Researcher: The binder covers a patch of helix, strand and loop on a GyrI-like domain-containing protein from a Chloroflexota bacterium.

The target sequence is: MPEVVQLSNRRTAVMHAEASTDELPSTFERLFPAVFAALTEQGVSEMGHVTAVYHTMDANQMSLSAGIEIGDDVEPAEPLQLLELPACEAIKAEHYGPYDQLYQTHELVMGHLQEIGRTPAGGPIERYITDPEAEPDPSKWLTEIYLPLE

The starting 92-residue minibinder is: ETVKEKIIKILFKLKEKNKDKMNDEVRKFYTLLRMGVYFSPDVQSEKFADYLKKIVDAGDASGFDEEEYNSLSPSQQAFVRDVLFIKGLPIQ

The predicted pose of the binder on its target:
Amino acid sequence: MPEVVQLSNRRTAVMHAEASTDELPSTFERLFPAVFAALTEQGVSEMGHVTAVYHTMDANQMSLSAGIEIGDDVEPAEPLQLLELPACEAIKAEHYGPYDQLYQTHELVMGHLQEIGRTPAGGPIERYITDPEAEPDPSKWLTEIYLPLE
Amino acid sequence: ETVKEKIIKILFKLKEKNKDKMNDEVRKFYTLLRMGVYFSPDVQSEKFADYLKKIVDAGDASGFDEEEYNSLSPSQQAFVRDVLFIKGLPIQ
């Protein structure tokens, strides 16, 4: 059940991309390992969750950032960029299951947004809690979805 | 009533008129359309909402005006193509 929560300020080391919906799996398969490798090369050992932020979207084209959460003492360098998300209220929902079903949980979030009549402050955030390499059963994967609010 | 609210109501009507076709793939496009109302930069216009209303209200292809479609921005055209896909009337 979606609920409004308070988010603290978040720092994410990212790479940006534009992709169609069909290209999302291959885009993430390229970008997430690349971000991890770049952070490792830059000497970063403490990393948070893998995260995607959708900045703009229509049905066939999305502008997005893919990355890994980092601490306050990390200053990512090229090819990484820093994406800083301010503290805000957000609609939060939990998704248990494979990634190709995430649209169902986004549907619940958008329904809740309409129900409470708030204005989004930015596009949706997917925070991938379960490491797919550590959990082979996709039905057990946890993804958190956040929609920032004004 | 804001333009966003108007378009959301049009999309709800689209869903209701085509509920017999709402398999997982079609639901995915419907969800993307709802998100696009907020995150697609050109969609929030009164003229575009009026055009969408004509397309959704028609039970067939008669609501689709190709000249008007060709005048739309790429984001608006993508939105219309997904609406038509849900209606079962895809254009190339």

How do they meet?

Modeller: Mostly through binder helix 2. Its R27, K28, T31 and R34 follow the target helix bearing Y103, E107, M110 and Q114, while its M35, Y38 and F39 cover a nonpolar area including target M57, M110, P120 and P124. Structures and effects alike are computed rather than measured, with each effect drawn from a comparison of predicted interfaces. Each variant is judged against the parent sequence, the best binder up to that point.

Researcher: What does K28L+T31F do?

Modeller: The predicted effect is negative. In the parent sequence, both residues rest on target Y103, and T31 also meets target E107. The variant has no reliable placement on the target, and this pair alone cannot apportion the blame.

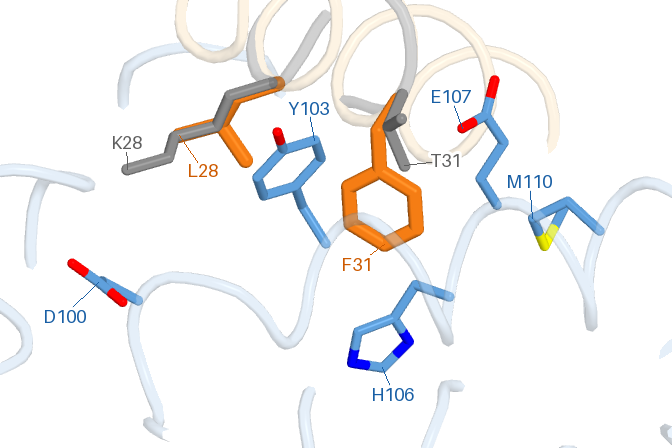
K28L+T31F is overlaid on the parent pose near target Y103, H106 and E107, with old side chains gray, new ones orange and target residues blue. Only one of the repeated predictions is pictured each time, with dashes for its possible hydrogen bonds; the text counts only contacts that most of the models share.

Researcher: And D24I+M35F?

Modeller: It is expected to hurt. Binder D24 only grazes target Y103, but M35 nestles among target M57, H106, M110 and P124. A rigid ring may fit there less well than flexible methionine, though the variant's pose is too uncertain to tell.

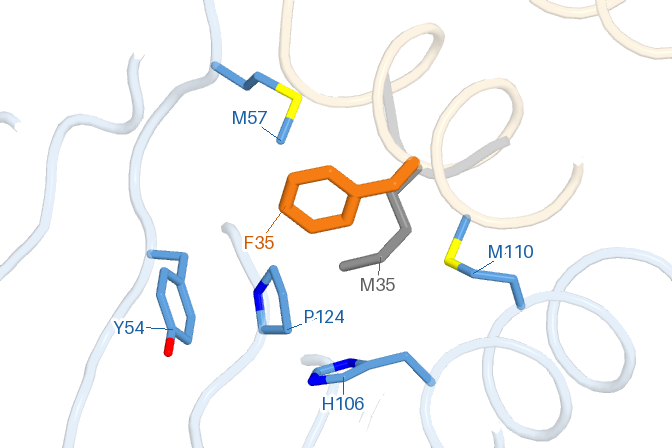
M35F is shown with target M57, H106, M110 and P124.

Researcher: What about M35K alone?

Modeller: Its predicted effect is negative, with no dependable pose. Lysine is flexible too, so the likely problem is putting a charge into methionine's largely nonpolar pocket.

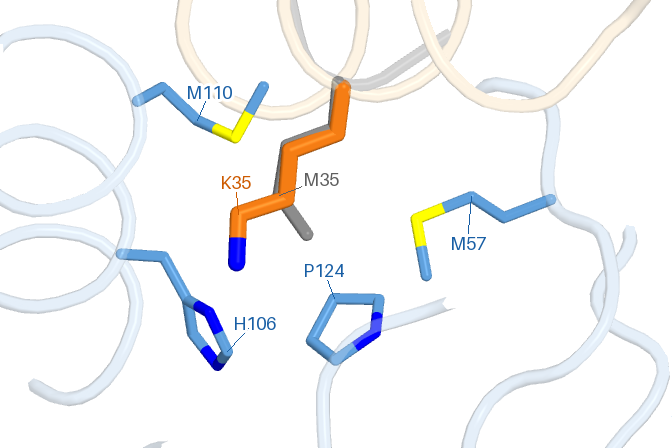
M35K is overlaid on the parent pose beside target M57, H106, M110 and P124.

Researcher: How does G36Y+Y38M fare?

Modeller: The pair is expected to hurt. Binder G36 lies just against target M57, and Y38 covers target M110, L113 and P120. The new arrangement is unresolved; crowding at 36 or losing the ring at 38 could be responsible.

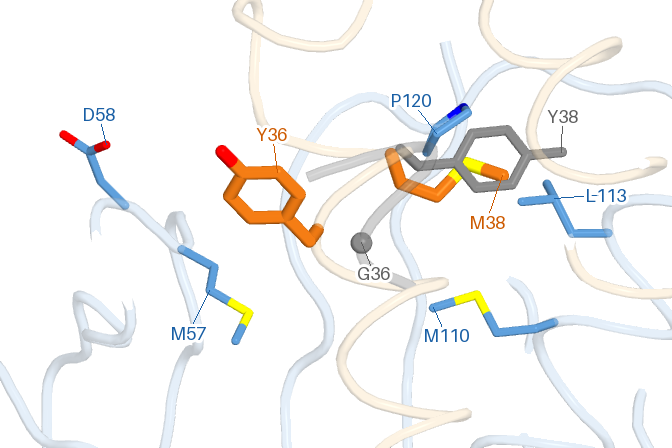
G36Y+Y38M appears with target M57, M110, L113 and P120.

Researcher: And T31F+D82W?

Modeller: The predicted effect is negative. Binder T31 sits against target Y103 and E107, while D82, in helix 5, skims target A59 and N60. Either ring might be too bulky, but there is no trustworthy pose to check.

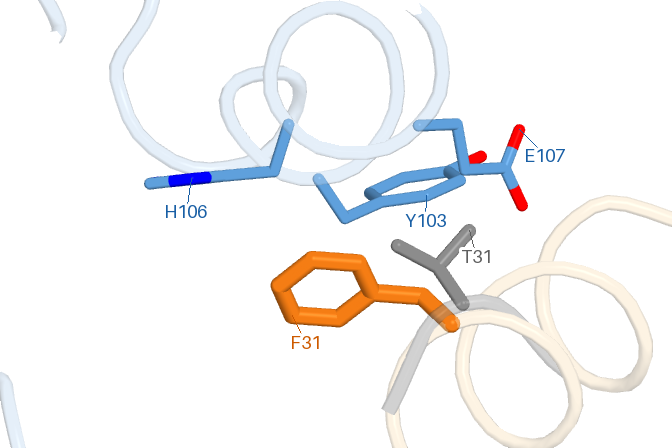
T31F is shown beside target Y103, H106 and E107.

Researcher: What does K28L do by itself?

Modeller: It is expected to hurt, and suffices to leave the binder's placement uncertain. Lysine can lay its long chain on target Y103 while keeping its charge in water, which shorter, branched leucine presumably cannot imitate.

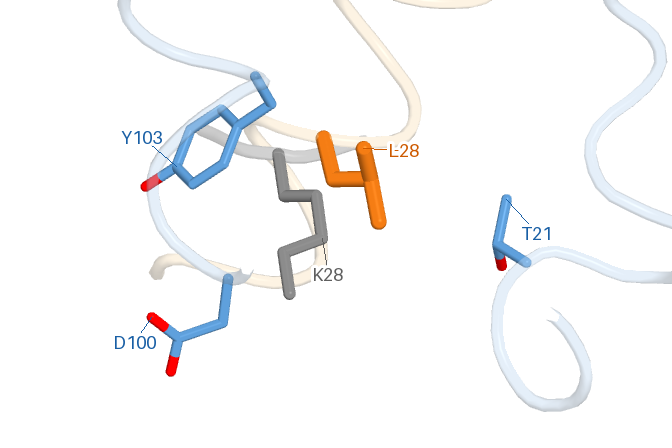
K28L appears with target T21, D100 and Y103.

Researcher: What about F12E+G36A?

Modeller: The predicted effect is strongly positive, and this becomes the parent sequence. In binder helix 1, F12 has no consistent contact, whereas E12 hydrogen-bonds to target Q114. Alanine at 36, like glycine, only brushes target M57, but may steady helix 2. Either change could drive the gain, which comes despite binder F39 and S40 losing their packing against target G122 and D58, respectively.

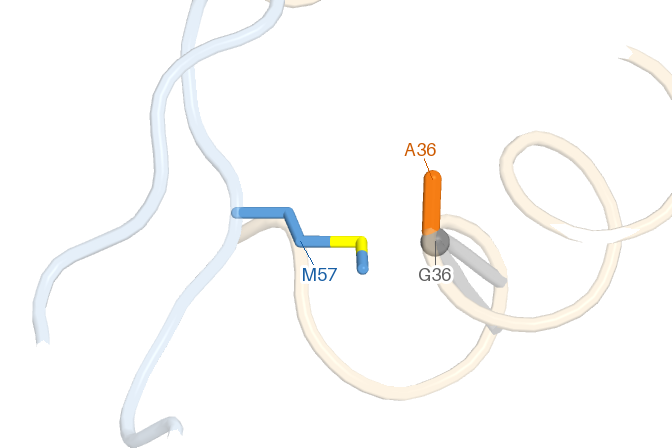
G36A is shown next to target M57.

Researcher: How about K15I+T31S+L32R?

Modeller: The predicted effect is roughly neutral, so the parent sequence stays. Binder I15 loses lysine's salt bridge to target E107, and S31 gives up threonine's packing against target Y103, H106 and E107. Binder R32 trades contact with target T21 for a hydrogen bond to the target's A59 backbone. With neighboring contacts also shifting, gains and losses may cancel.

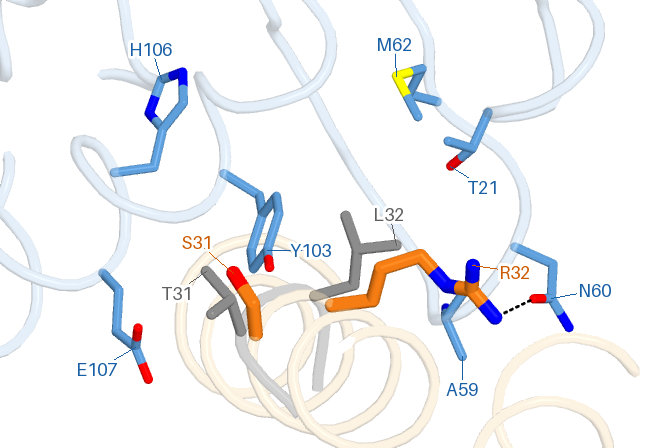
T31S+L32R appears with target T21, A59, Y103, H106 and E107.

Researcher: And R27N+K28F+D82V?

Modeller: That is expected to hurt badly, and no convincing pose emerges. In the parent sequence, R27 and K28 lean on target Y103, R27 forms a salt bridge with target E107, and D82 hardly reaches target N60. Losing the long, positive side chains is a plausible cause, though no change is isolated.

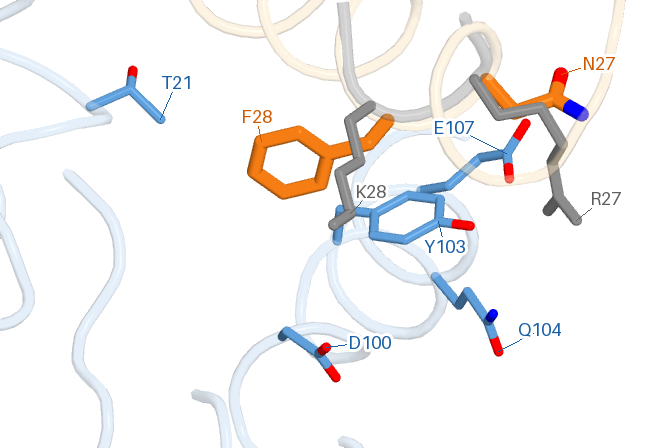
R27N+K28F is overlaid on the parent pose near target D100, Y103 and E107.

Researcher: What does R34L do?

Modeller: It is expected to help, and is carried forward. Arginine hydrogen-bonds to target Q114; leucine instead lies against both target M110 and Q114. A compact, helix-friendly hydrophobic residue seems to suit this edge of the nonpolar patch.

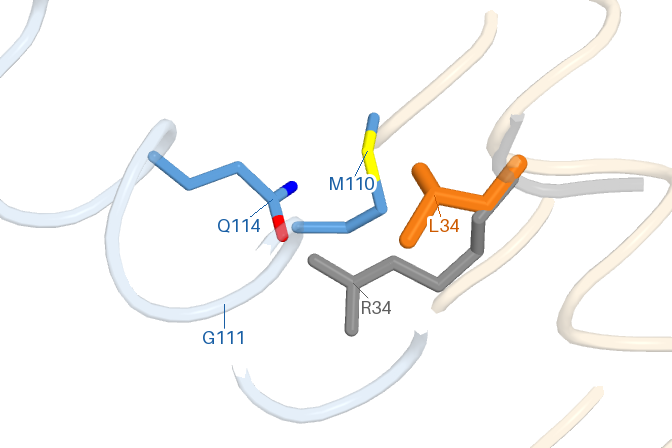
R34L is shown with target M110, G111 and Q114.

Researcher: And S40I+S75R?

Modeller: The predicted effect is strongly negative. Binder R75 replaces serine's hydrogen bond to target D58 with a salt bridge, and I40, in a loop, rests against the same residue. However, binder positions 39 and 40 both lose backbone hydrogen bonds to target M57, and binder M35 leaves target P124. The larger side chains probably push the binder off the target strand.

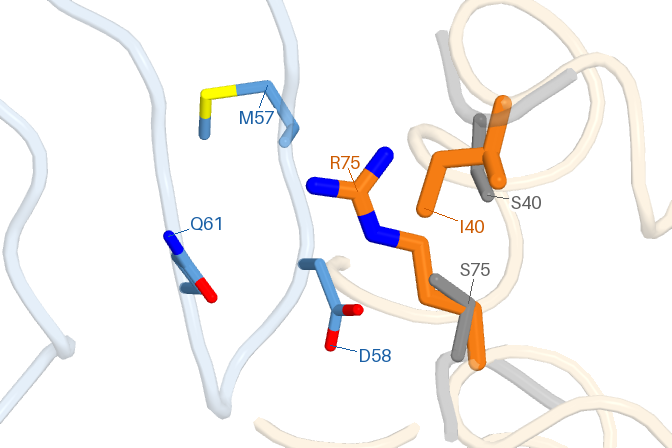
S40I+S75R appears beside target M57, D58 and Q61.

Researcher: What about A36I+Y38R?

Modeller: This is expected to hurt a great deal, leaving the pose undetermined. Binder A36 lies close to target M57, D58 and A59, where isoleucine may not fit. Arginine at 38 also puts a charge where tyrosine covers the target's nonpolar M110, L113 and P120.

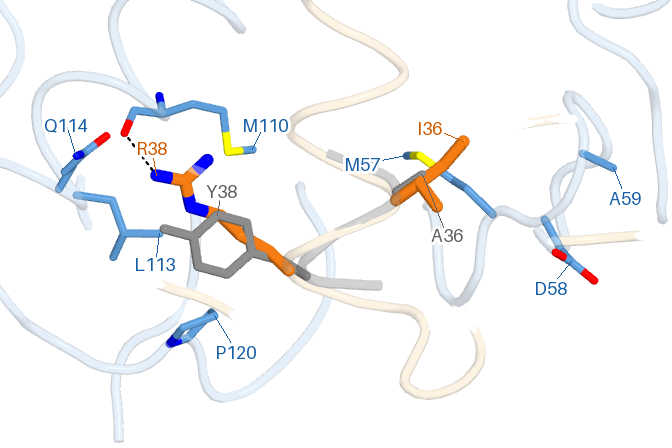
A36I+Y38R is shown with target M57, D58, M110, L113 and P120.

Researcher: How does E12L+L34P+S40R fare?

Modeller: Its predicted effect is sharply negative, with no credible placement. In the parent sequence, E12 now only grazes target Q114, L34 meets target M110 and Q114, and S40 pairs backbones with target M57. Proline may disrupt helix 2, although the other changes could contribute.

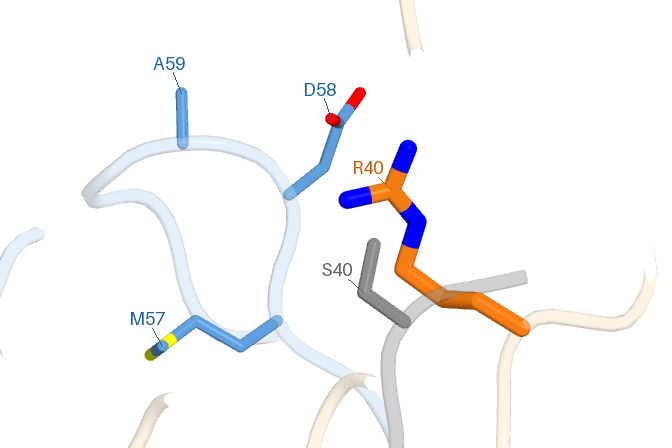
S40R appears near target M57, D58 and A59.

Researcher: And L34Q+D82V?

Modeller: The pair is expected to help, and both changes enter the parent sequence. Binder Q34 keeps contact with target M110 and hydrogen-bonds to target Q114, while binder R27 gains packing against target Y103. Valine at 82, like aspartate, scarcely meets target A59. Glutamine's dual role is a possible explanation, but it is not isolated.

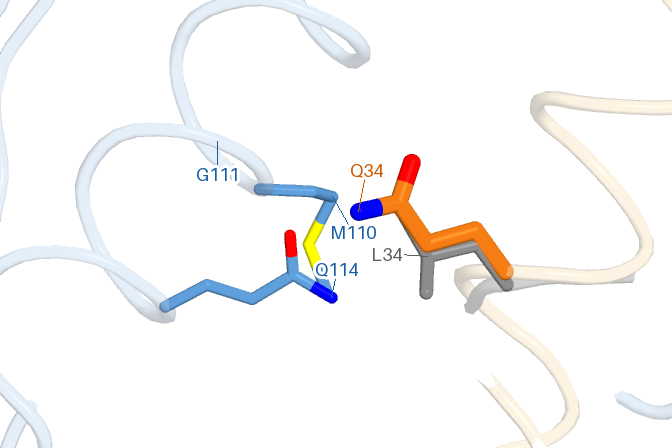
L34Q is shown beside target M110, G111 and Q114.

Researcher: What does F29R+L33I+Q34L do?

Modeller: The predicted effect is positive, so these are kept. Binder position 29 has no lasting contact either way, 33 still just brushes target A59, and L34 touches target Q114 but loses the hydrogen bond and the M110 packing. Elsewhere, binder L32 and S40 gain contacts with target D58, while binder R27 and S75 lose some packing. The contacts do not clearly explain the gain.

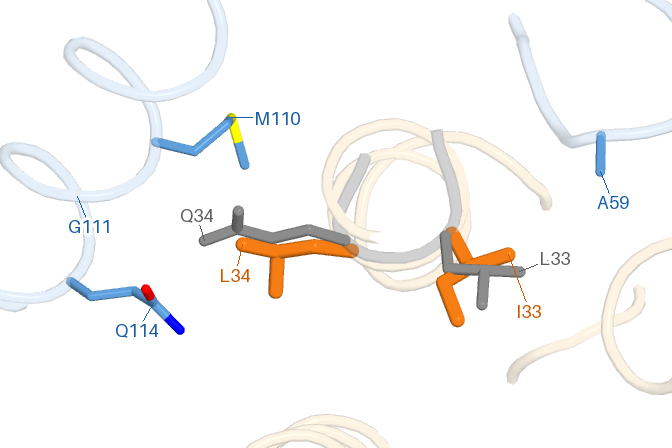
L33I+Q34L appears with target A59, M110 and Q114.

Researcher: Which design ranks highest overall?

Modeller: That one, predicted to be far better than the start. It carries F12E+F29R+L33I+R34L+G36A+D82V.

Its sequence is: ETVKEKIIKILEKLKEKNKDKMNDEVRKRYTLILMAVYFSPDVQSEKFADYLKKIVDAGDASGFDEEEYNSLSPSQQAFVRVVLFIKGLPIQ

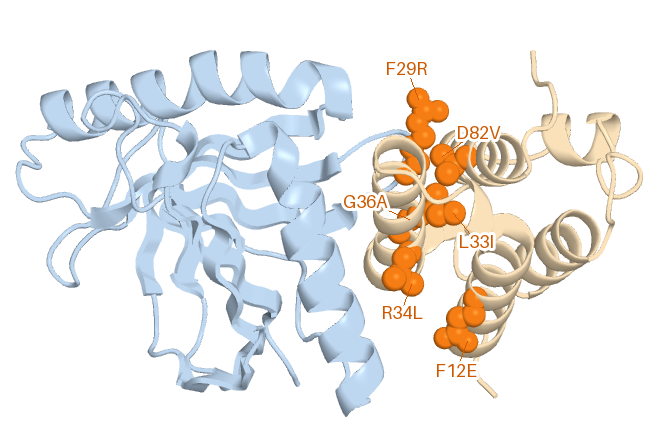
The final complex shows the target in pale blue and the binder in pale orange, with side chains that differ from the start as orange spheres.

Researcher: What does this target want from a binder?

Modeller: The predictions favor a hydrophobic center on helix 2, with flexible M35 and aromatic Y38 and F39 covering target M57, M110, L113, P120 and P124. Beside it, they favor long, positive side chains, with binder R27 pairing with target E107 and K28 lying on target Y103. Small residues at binder 36, 40 and 75 appear to allow a close approach to target D58 and the backbone bond between binder F39 and target M57.

The largest predicted gain comes from binder E12 and A36 together. At binder 34, leucine is favored over arginine, while leucine versus glutamine remains unsettled. The clearest changes to avoid are M35K and K28L. Bulk at binder 31, 36, 40 or 75, losing the ring at 38, and proline within helix 2 also look unfavorable, though that evidence comes only from combined changes.